# Shaping a nanobody against a Rap1a immunity protein

The surface in question is a mostly helical patch on a Rap1a immunity protein domain-containing protein from Alphaproteobacteria. Leucines and aromatic rings lie there among lysines, a glutamine and an asparagine.

The target sequence: MRRGSICLPLAALFAAAMSSPASAASGDMTVATFLSKYDALLKKGLFALGSADAKLLKAEGEAAGEAYSARLRADKAAGRAPHSCPPPRGRLSQNEFIRGVQQYPSASRGQVTLKMAVADLMRKKFPC

The starting nanobody (VHH): QVQLQESGGGLVQAGGSLRLSCAASGTIDDIIEMGWYRQAPGKERELVAGISISGITNYADSVKGRFTISRDNAKNTVYLQMNSLKPEDTAVYYCAVLLDFIVVDPDDDLYWGQGTQVTVSS

Backbone model:
Amino acid sequence: MRRGSICLPLAALFAAAMSSPASAASGDMTVATFLSKYDALLKKGLFALGSADAKLLKAEGEAAGEAYSARLRADKAAGRAPHSCPPPRGRLSQNEFIRGVQQYPSASRGQVTLKMAVADLMRKKFPC
Amino acid sequence: QVQLQESGGGLVQAGGSLRLSCAASGTIDDIIEMGWYRQAPGKERELVAGISISGITNYADSVKGRFTISRDNAKNTVYLQMNSLKPEDTAVYYCAVLLDFIVVDPDDDLYWGQGTQVTVSS
Repeated sequence: MRRGSICLPLAALFAAAMSSPASAASGDMTVATFLSKYDALLKKGLFALGSADAKLLKAEGEAAGEAYSARLRADKAAGRAPHSCPPPRGRLSQNEFIRGVQQYPSASRGQVTLKMAVADLMRKKFPC
Repeated sequence: QVQLQESGGGLVQAGGSLRLSCAASGTIDDIIEMGWYRQAPGKERELVAGISISGITNYADSVKGRFTISRDNAKNTVYLQMNSLKPEDTAVYYCAVLLDFIVVDPDDDLYWGQGTQVTVSS
């Protein structure tokens, strides 16, 4: 006569649920939308820090950068020629990205996504 | 890596003036905004004034018309001219620098100076 052992995994002390920092971010935001929101944030300066639009622009830029990094990794794994040839840790600075997307004609900015802009600017900066 | 050197704090009587300076050095090519925060004893740090690289300025309502922020881009130095000082302006004033405009948490993404004490006596 013995009643069964209680097996309680008590490791639930506090798994911080990592909230998804950019649940809607895709990198598919257009340059037109990006620059419109960026210009509005710039007028507010430091008072805009932590705003919803500042978080959105950061998340969209990061998504576009990650998509490009994934593209380079996939091409390398497949033995394909790389789209661009950055050195180790080669990347666009924020200022390089901003100045780069400002060069698109205003009429075309609605048709260029951040993903397309990152790819275009990375190839210009780091040609093979 | 940005280094900030603040100066110009001190003790002044109410109605007086002070000028704070903050010089930035190091990897400064990507600085997009510089500004001043302050922290009074027992209070949270608050934004006082900011200036963009293009010269756009912003102020807290409590200092508008009394404080003027300016920038010398050749020296990477920001100034805060503080006029008509009040006892409630007493705080440690911190210079702050923004390299990445798109910031999630200002305390994590700003470079900070050591702070300079401003004390306004009545």

Every structure and binding outcome here is a computational prediction, and none comes from an assay. Residues are numbered sequentially along each chain, without an antibody numbering scheme. Each candidate added mutations to the reference, the best nanobody so far. The first reference was the starting design, which had no reliable modelled pose.

## Candidate 1

The prediction for Leu98Ile/Ile102Leu, both in CDR3, was improved binding. A credible pose emerged, with Leu102 resting against target Phe34, Leu57, Lys58 and Gln94 and hydrogen bonding to Gln94 through its backbone. Ile98 only grazed target Leu46 and Leu49. Leucine, which branches farther from the backbone than isoleucine, may fit better at 102, though neither mutation was tested alone. Both were carried forward.

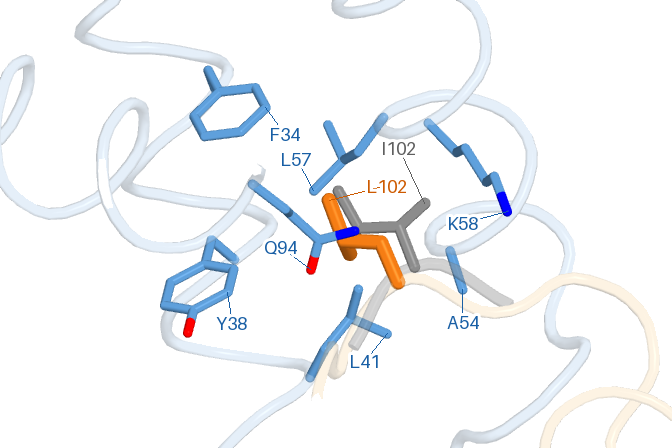
Ile102Leu near target Phe34, Leu57, Lys58 and Gln94, with the old side chain gray, the new one orange and target residues blue. In every panel, a dashed line is a polar contact in that particular model; the description keeps to bonds found in a majority of the models.

## Candidate 2

With Leu99Thr/Phe101Leu in CDR3, the binder was expected to outbind the reference. Thr99 preserved a backbone hydrogen bond to target Asn95, and Leu101 covered the same target residues as phenylalanine: Tyr38, Leu41, Leu42 and Gly45.

Binder residues 101 and 102 lost their backbone bonds to target Gln94, while binder Asp100 bonded to Gln94 and Glu33 to the target's Leu46 backbone. These trades did not clearly explain the gain. This became the reference.

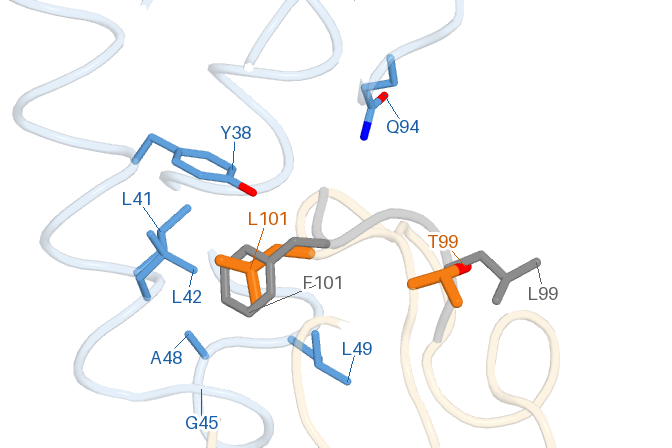
Leu99Thr/Phe101Leu beside target Tyr38, Leu41, Leu42 and Gln94.

## Candidate 3

Gly35Arg/Asp100Glu/Leu101Ile rendered the binder far less potent in the prediction, with no dependable pose. In CDR1, Gly35 had sat just within reach of target Leu46, perhaps leaving no room for arginine. The other mutations may have disturbed Asp100's bond to target Gln94 and Leu101's hydrophobic fit.

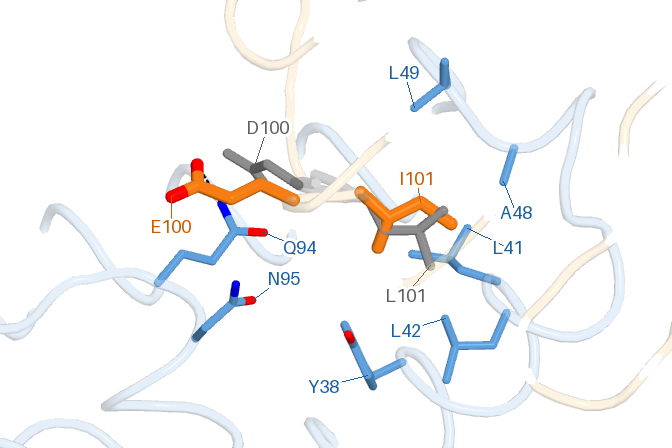
Asp100Glu/Leu101Ile near target Tyr38, Leu42, Gln94 and Asn95.

## Candidate 4

Gly35Tyr/Ile98Val presumably made the binder far inferior to the reference, and it could not be placed reliably. Ile98 had by now settled against target Leu46 and Leu49. Valine would offer them less surface, while tyrosine might crowd the same corner.

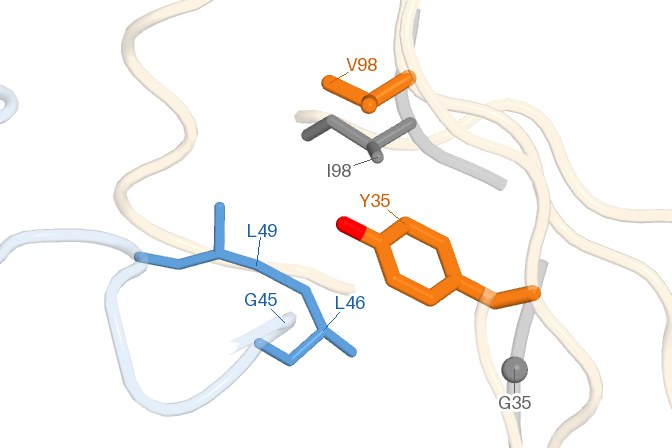
Gly35Tyr/Ile98Val beside target Gly45, Leu46 and Leu49.

## Candidate 5

Against the reference, Ile32Leu/Glu33Ala/Val104Pro raised predicted affinity. In CDR1, Leu32 leaned on target Leu42, which isoleucine had only brushed. Ala33 gave up glutamate's hydrogen bond but stayed against target Gly45 and Leu46, a nonpolar spot that plausibly suits an uncharged residue. In CDR3, Pro104 touched target Lys58, as valine had.

Binder Leu101 regained its backbone bond to target Gln94, Asp100 switched its bond to target Asn95, and Asn58 left target Lys44. All three mutations were kept.

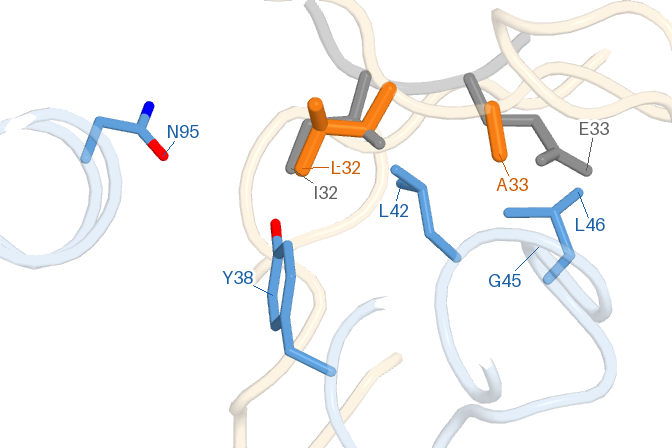
Ile32Leu/Glu33Ala near target Leu42, Gly45 and Leu46.

## Candidate 6

Asp100His/Leu102Met produced looser modelled binding. His100 still touched target Gln94 but lacked aspartate's bond to Asn95. Met102 kept most of leucine's contacts, yet missed target Tyr38 and Ala54, suggesting that an unbranched chain filled this hollow less fully.

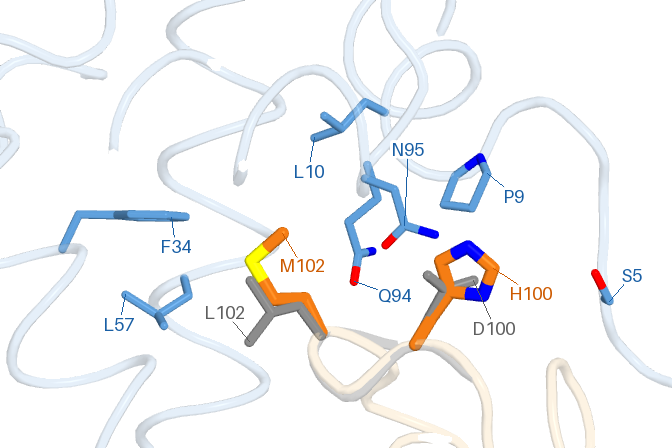
Asp100His/Leu102Met near target Phe34, Leu57, Gln94 and Asn95, with the old binder overlaid on the new pose.

## Candidate 7

The prediction for Ile98Pro/Leu102Val was severely impaired binding, without a trustworthy pose. Proline could have distorted CDR3 where Ile98 met target Leu46 and Leu49, and valine may have been too short for Leu102's hollow.

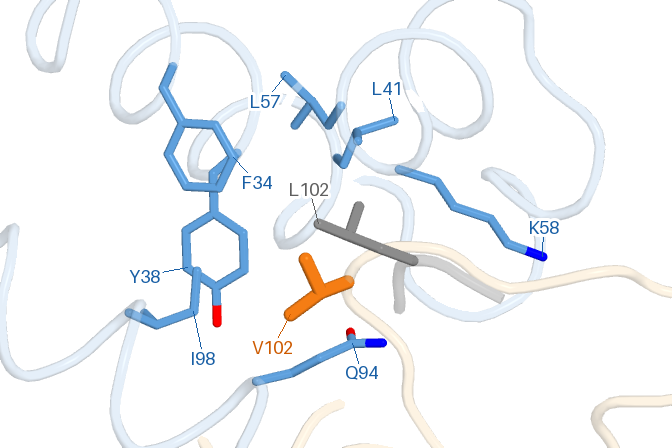
Leu102Val near target Phe34, Tyr38, Leu57 and Gln94.

## Candidate 8

With Leu101Pro alone, the binder was expected to fall far short of the reference. Proline still touched target Tyr38 and Leu42 but lost Gly45 and the backbone bond to Gln94. Binder Thr99 also lost its bond to target Asn95, and Leu32 and Ala33 shed contacts, although Asp100 gained a bond to target Gln94. Proline's rigid ring and missing amide hydrogen probably unsettled the loop.

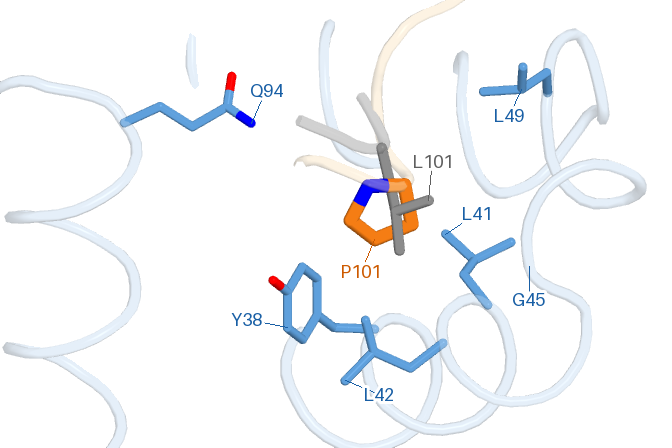
Leu101Pro beside target Tyr38, Leu42, Gly45 and Gln94.

## Candidate 9

Gly35Val/Ile56Trp left the binder much less potent in the model, which found no convincing placement. In CDR2, Ile56 had lain against target Lys43. Tryptophan may have been too bulky there, or valine too large at 35.

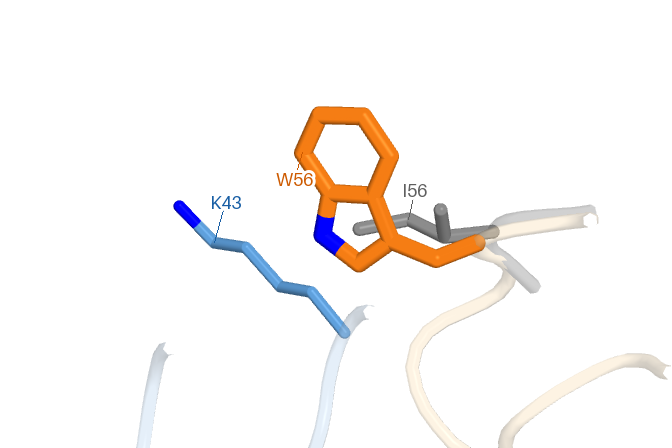
Ile56Trp near target Lys43, overlaid on the reference pose.

## Candidate 10

Ala33Phe/Asn58Met/Leu101Gln presumably made the binder far weaker, and its pose became uncertain. Phenylalanine could crowd target Gly45 and Leu46, while glutamine brought polarity to Leu101's hydrophobic site. In CDR2, methionine's side chain could not reproduce Asn58's hydrogen bond to the target's Lys43 backbone.

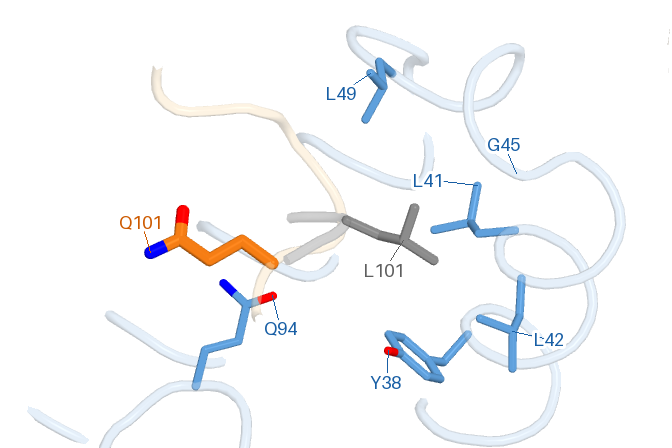
Leu101Gln near target Tyr38, Leu41 and Leu42, overlaid on the reference pose.

## Candidate 11

Tyr59Phe/Leu101Thr sharply lowered predicted affinity and left no reliable pose. Tyr59 in CDR2 had only skimmed target Phe47, so the likelier cause was the short, polar threonine facing target Tyr38 and Leu42.

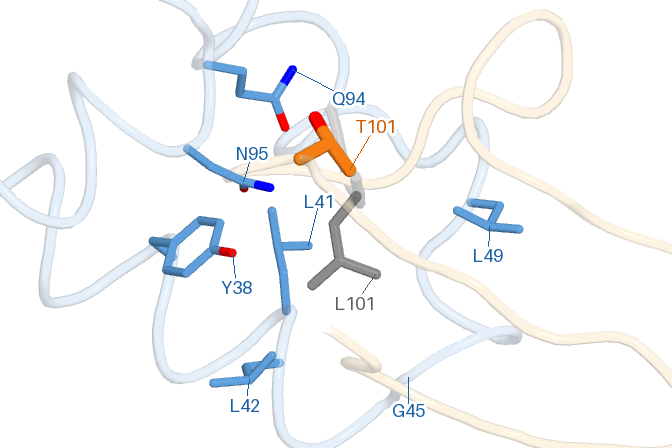
Leu101Thr near target Tyr38, Leu42 and Gly45, overlaid on the reference pose.

## Candidate 12

Asn58Glu/Pro104Asp produced roughly equivalent modelled binding. Glu58 stayed against target Phe47 but dropped the bond to the Lys43 backbone. Asp104 formed a salt bridge with target Lys58, yet also approached the like-charged target Glu62, and binder Leu101 reached target Leu41. Gains and losses may have cancelled, and the reference stood.

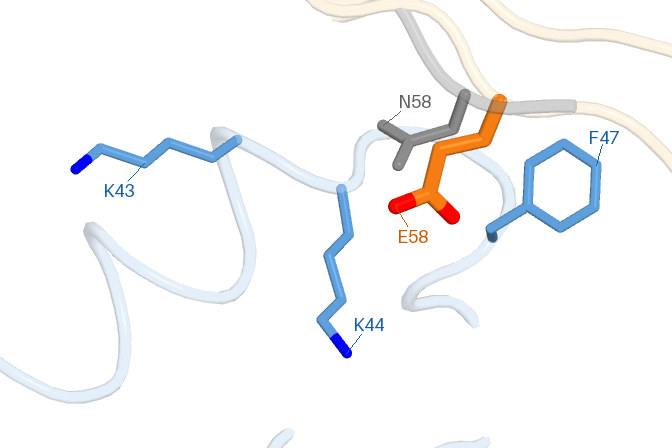
Asn58Glu beside target Lys43, Lys44 and Phe47.

## Candidate 13

The prediction for Ala33Gly/Asp100Gly/Leu102Ala was greatly impaired binding. Gly33 no longer held target Gly45 and Leu46, Gly100 hardly reached Gln94, and Ala102 retained only its backbone bond to Gln94. The pose moved, bringing binder Tyr37 onto target Leu46 and breaking the hydrogen bonds from binder Asn58 and Thr99. Too much side-chain surface had probably been removed.

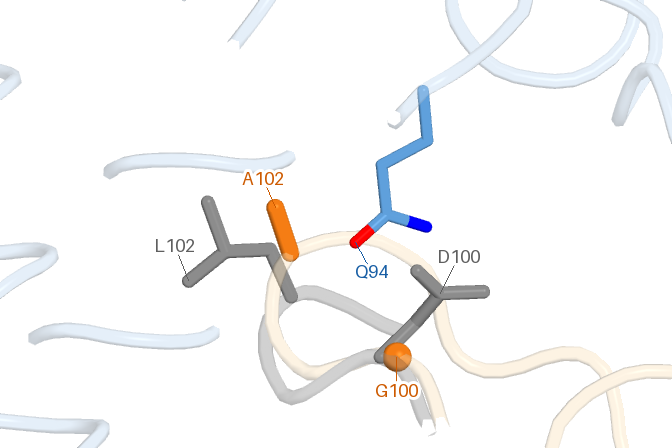
Asp100Gly/Leu102Ala near target Gln94, with the old binder overlaid on the new pose.

## Candidate 14

With Ser52Thr/Ile53Leu/Leu102Thr, the binder was expected to trail the reference badly, and no clear pose formed. In CDR2, Ser52 had touched target Lys43, and Ile53 target Leu42. Those swaps were conservative, so suspicion fell more on putting a small, polar residue in Leu102's largely hydrophobic hollow.

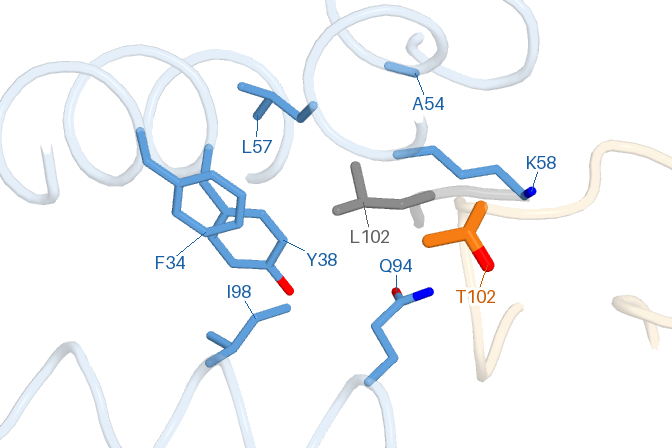
Leu102Thr near target Phe34, Tyr38 and Leu57, overlaid on the reference pose.

## Candidate 15

Leu32Val/Gly35Thr rendered the binder far less potent in the prediction, with no credible placement. Valine may have fallen short of target Leu42, which Leu32 had reached. Like every replacement tried for Gly35, threonine added bulk near target Leu46, though always alongside other mutations.

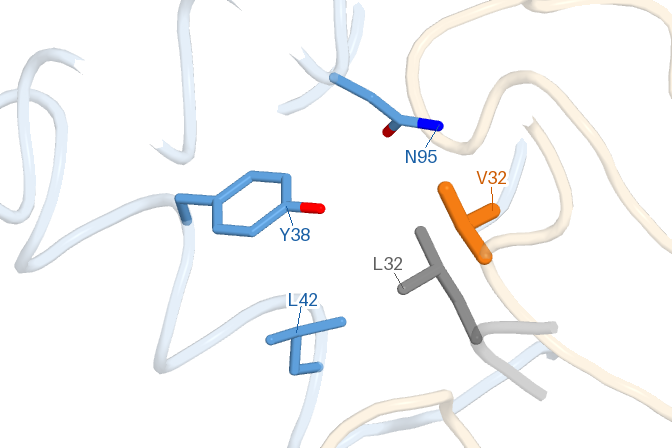
Leu32Val near target Tyr38, Leu42 and Asn95.

## Candidate 16

Asn58Trp/Leu101Val presumably made the binder much inferior, leaving its position unresolved. Tryptophan may not have fitted beside target Lys43 and Phe47. Valine, like isoleucine and threonine, branches next to the backbone, a shape that may suit Leu101's site poorly.

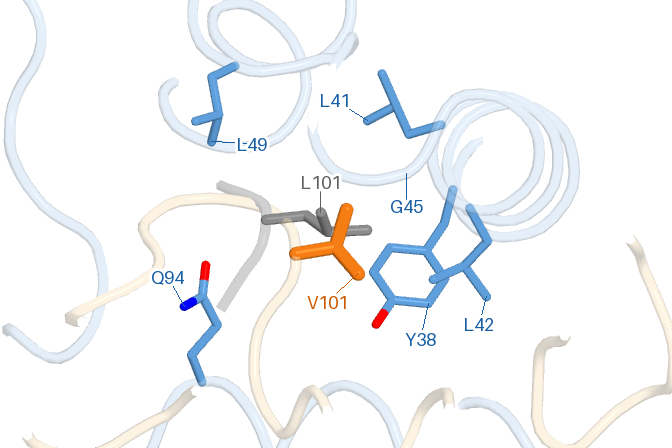
Leu101Val beside target Tyr38, Leu41 and Leu42.

## Candidate 17

Asp100Thr raised predicted affinity far above the reference. Threonine made only glancing contact with target Gln94 and Asn95, giving up aspartate's hydrogen bond. Nearby, binder Leu101 reached target Leu41, and Val103 settled on target Lys55 and Lys58. Binder Leu32, Pro104 and Pro106 slipped off target Leu42, Lys58 and Leu49, respectively.

The benefit therefore seemed indirect: a compact, uncharged, branched residue may have seated the loop in a way that aspartate, glutamate, histidine and glycine did not. The mutation was kept.

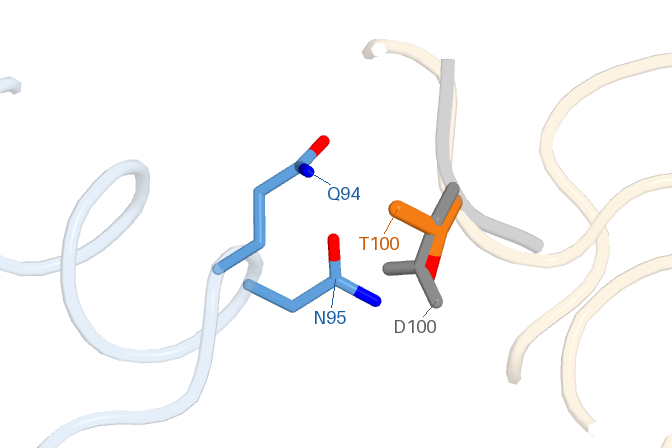
Asp100Thr beside target Gln94 and Asn95.

## What this target wants

Candidate 17 was the best design overall, with a confidently modelled interface and far better predicted binding than the start. It carried Ile32Leu/Glu33Ala/Leu98Ile/Leu99Thr/Asp100Thr/Phe101Leu/Ile102Leu/Val104Pro.

Its sequence: QVQLQESGGGLVQAGGSLRLSCAASGTIDDILAMGWYRQAPGKERELVAGISISGITNYADSVKGRFTISRDNAKNTVYLQMNSLKPEDTAVYYCAVITTLLVPDPDDDLYWGQGTQVTVSS

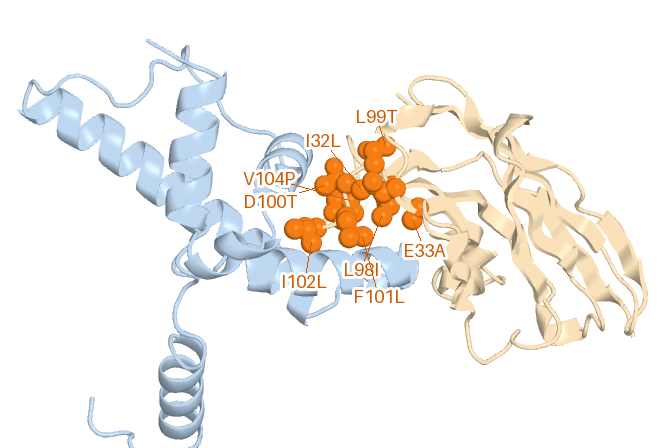
The final complex, with the target pale blue, the binder pale orange and side chains that differ from the start as orange spheres.

The predictions favored a hydrophobic CDR3 centered on two leucines. Leu101 covered target Tyr38, Leu41 and Leu42, while Leu102 filled the hollow lined by target Phe34, Tyr38, Ala54, Leu57 and Lys58. Both backbones bonded to target Gln94, and Thr99's to Asn95. Threonine at 100 was the one gain traced to a single mutation.

Around that core, the models favored nonpolar cover for target Leu46, supplied by binder Ile98, a small Ala33 and framework Leu47. Binder Val103 lay along target Lys55 and Lys58, and Pro104 ended up on target Leu49. In CDR2, Ile56 and Asn58 held target Lys43.

The predictions argued against proline at binder position 101 and, less certainly because the mutations came in groups, against short, polar or beta-branched residues at 101 and 102, anything larger than glycine at 35, and big aromatics at 33, 56 or 58. A candidate with an added salt bridge at 104 brought no net predicted gain.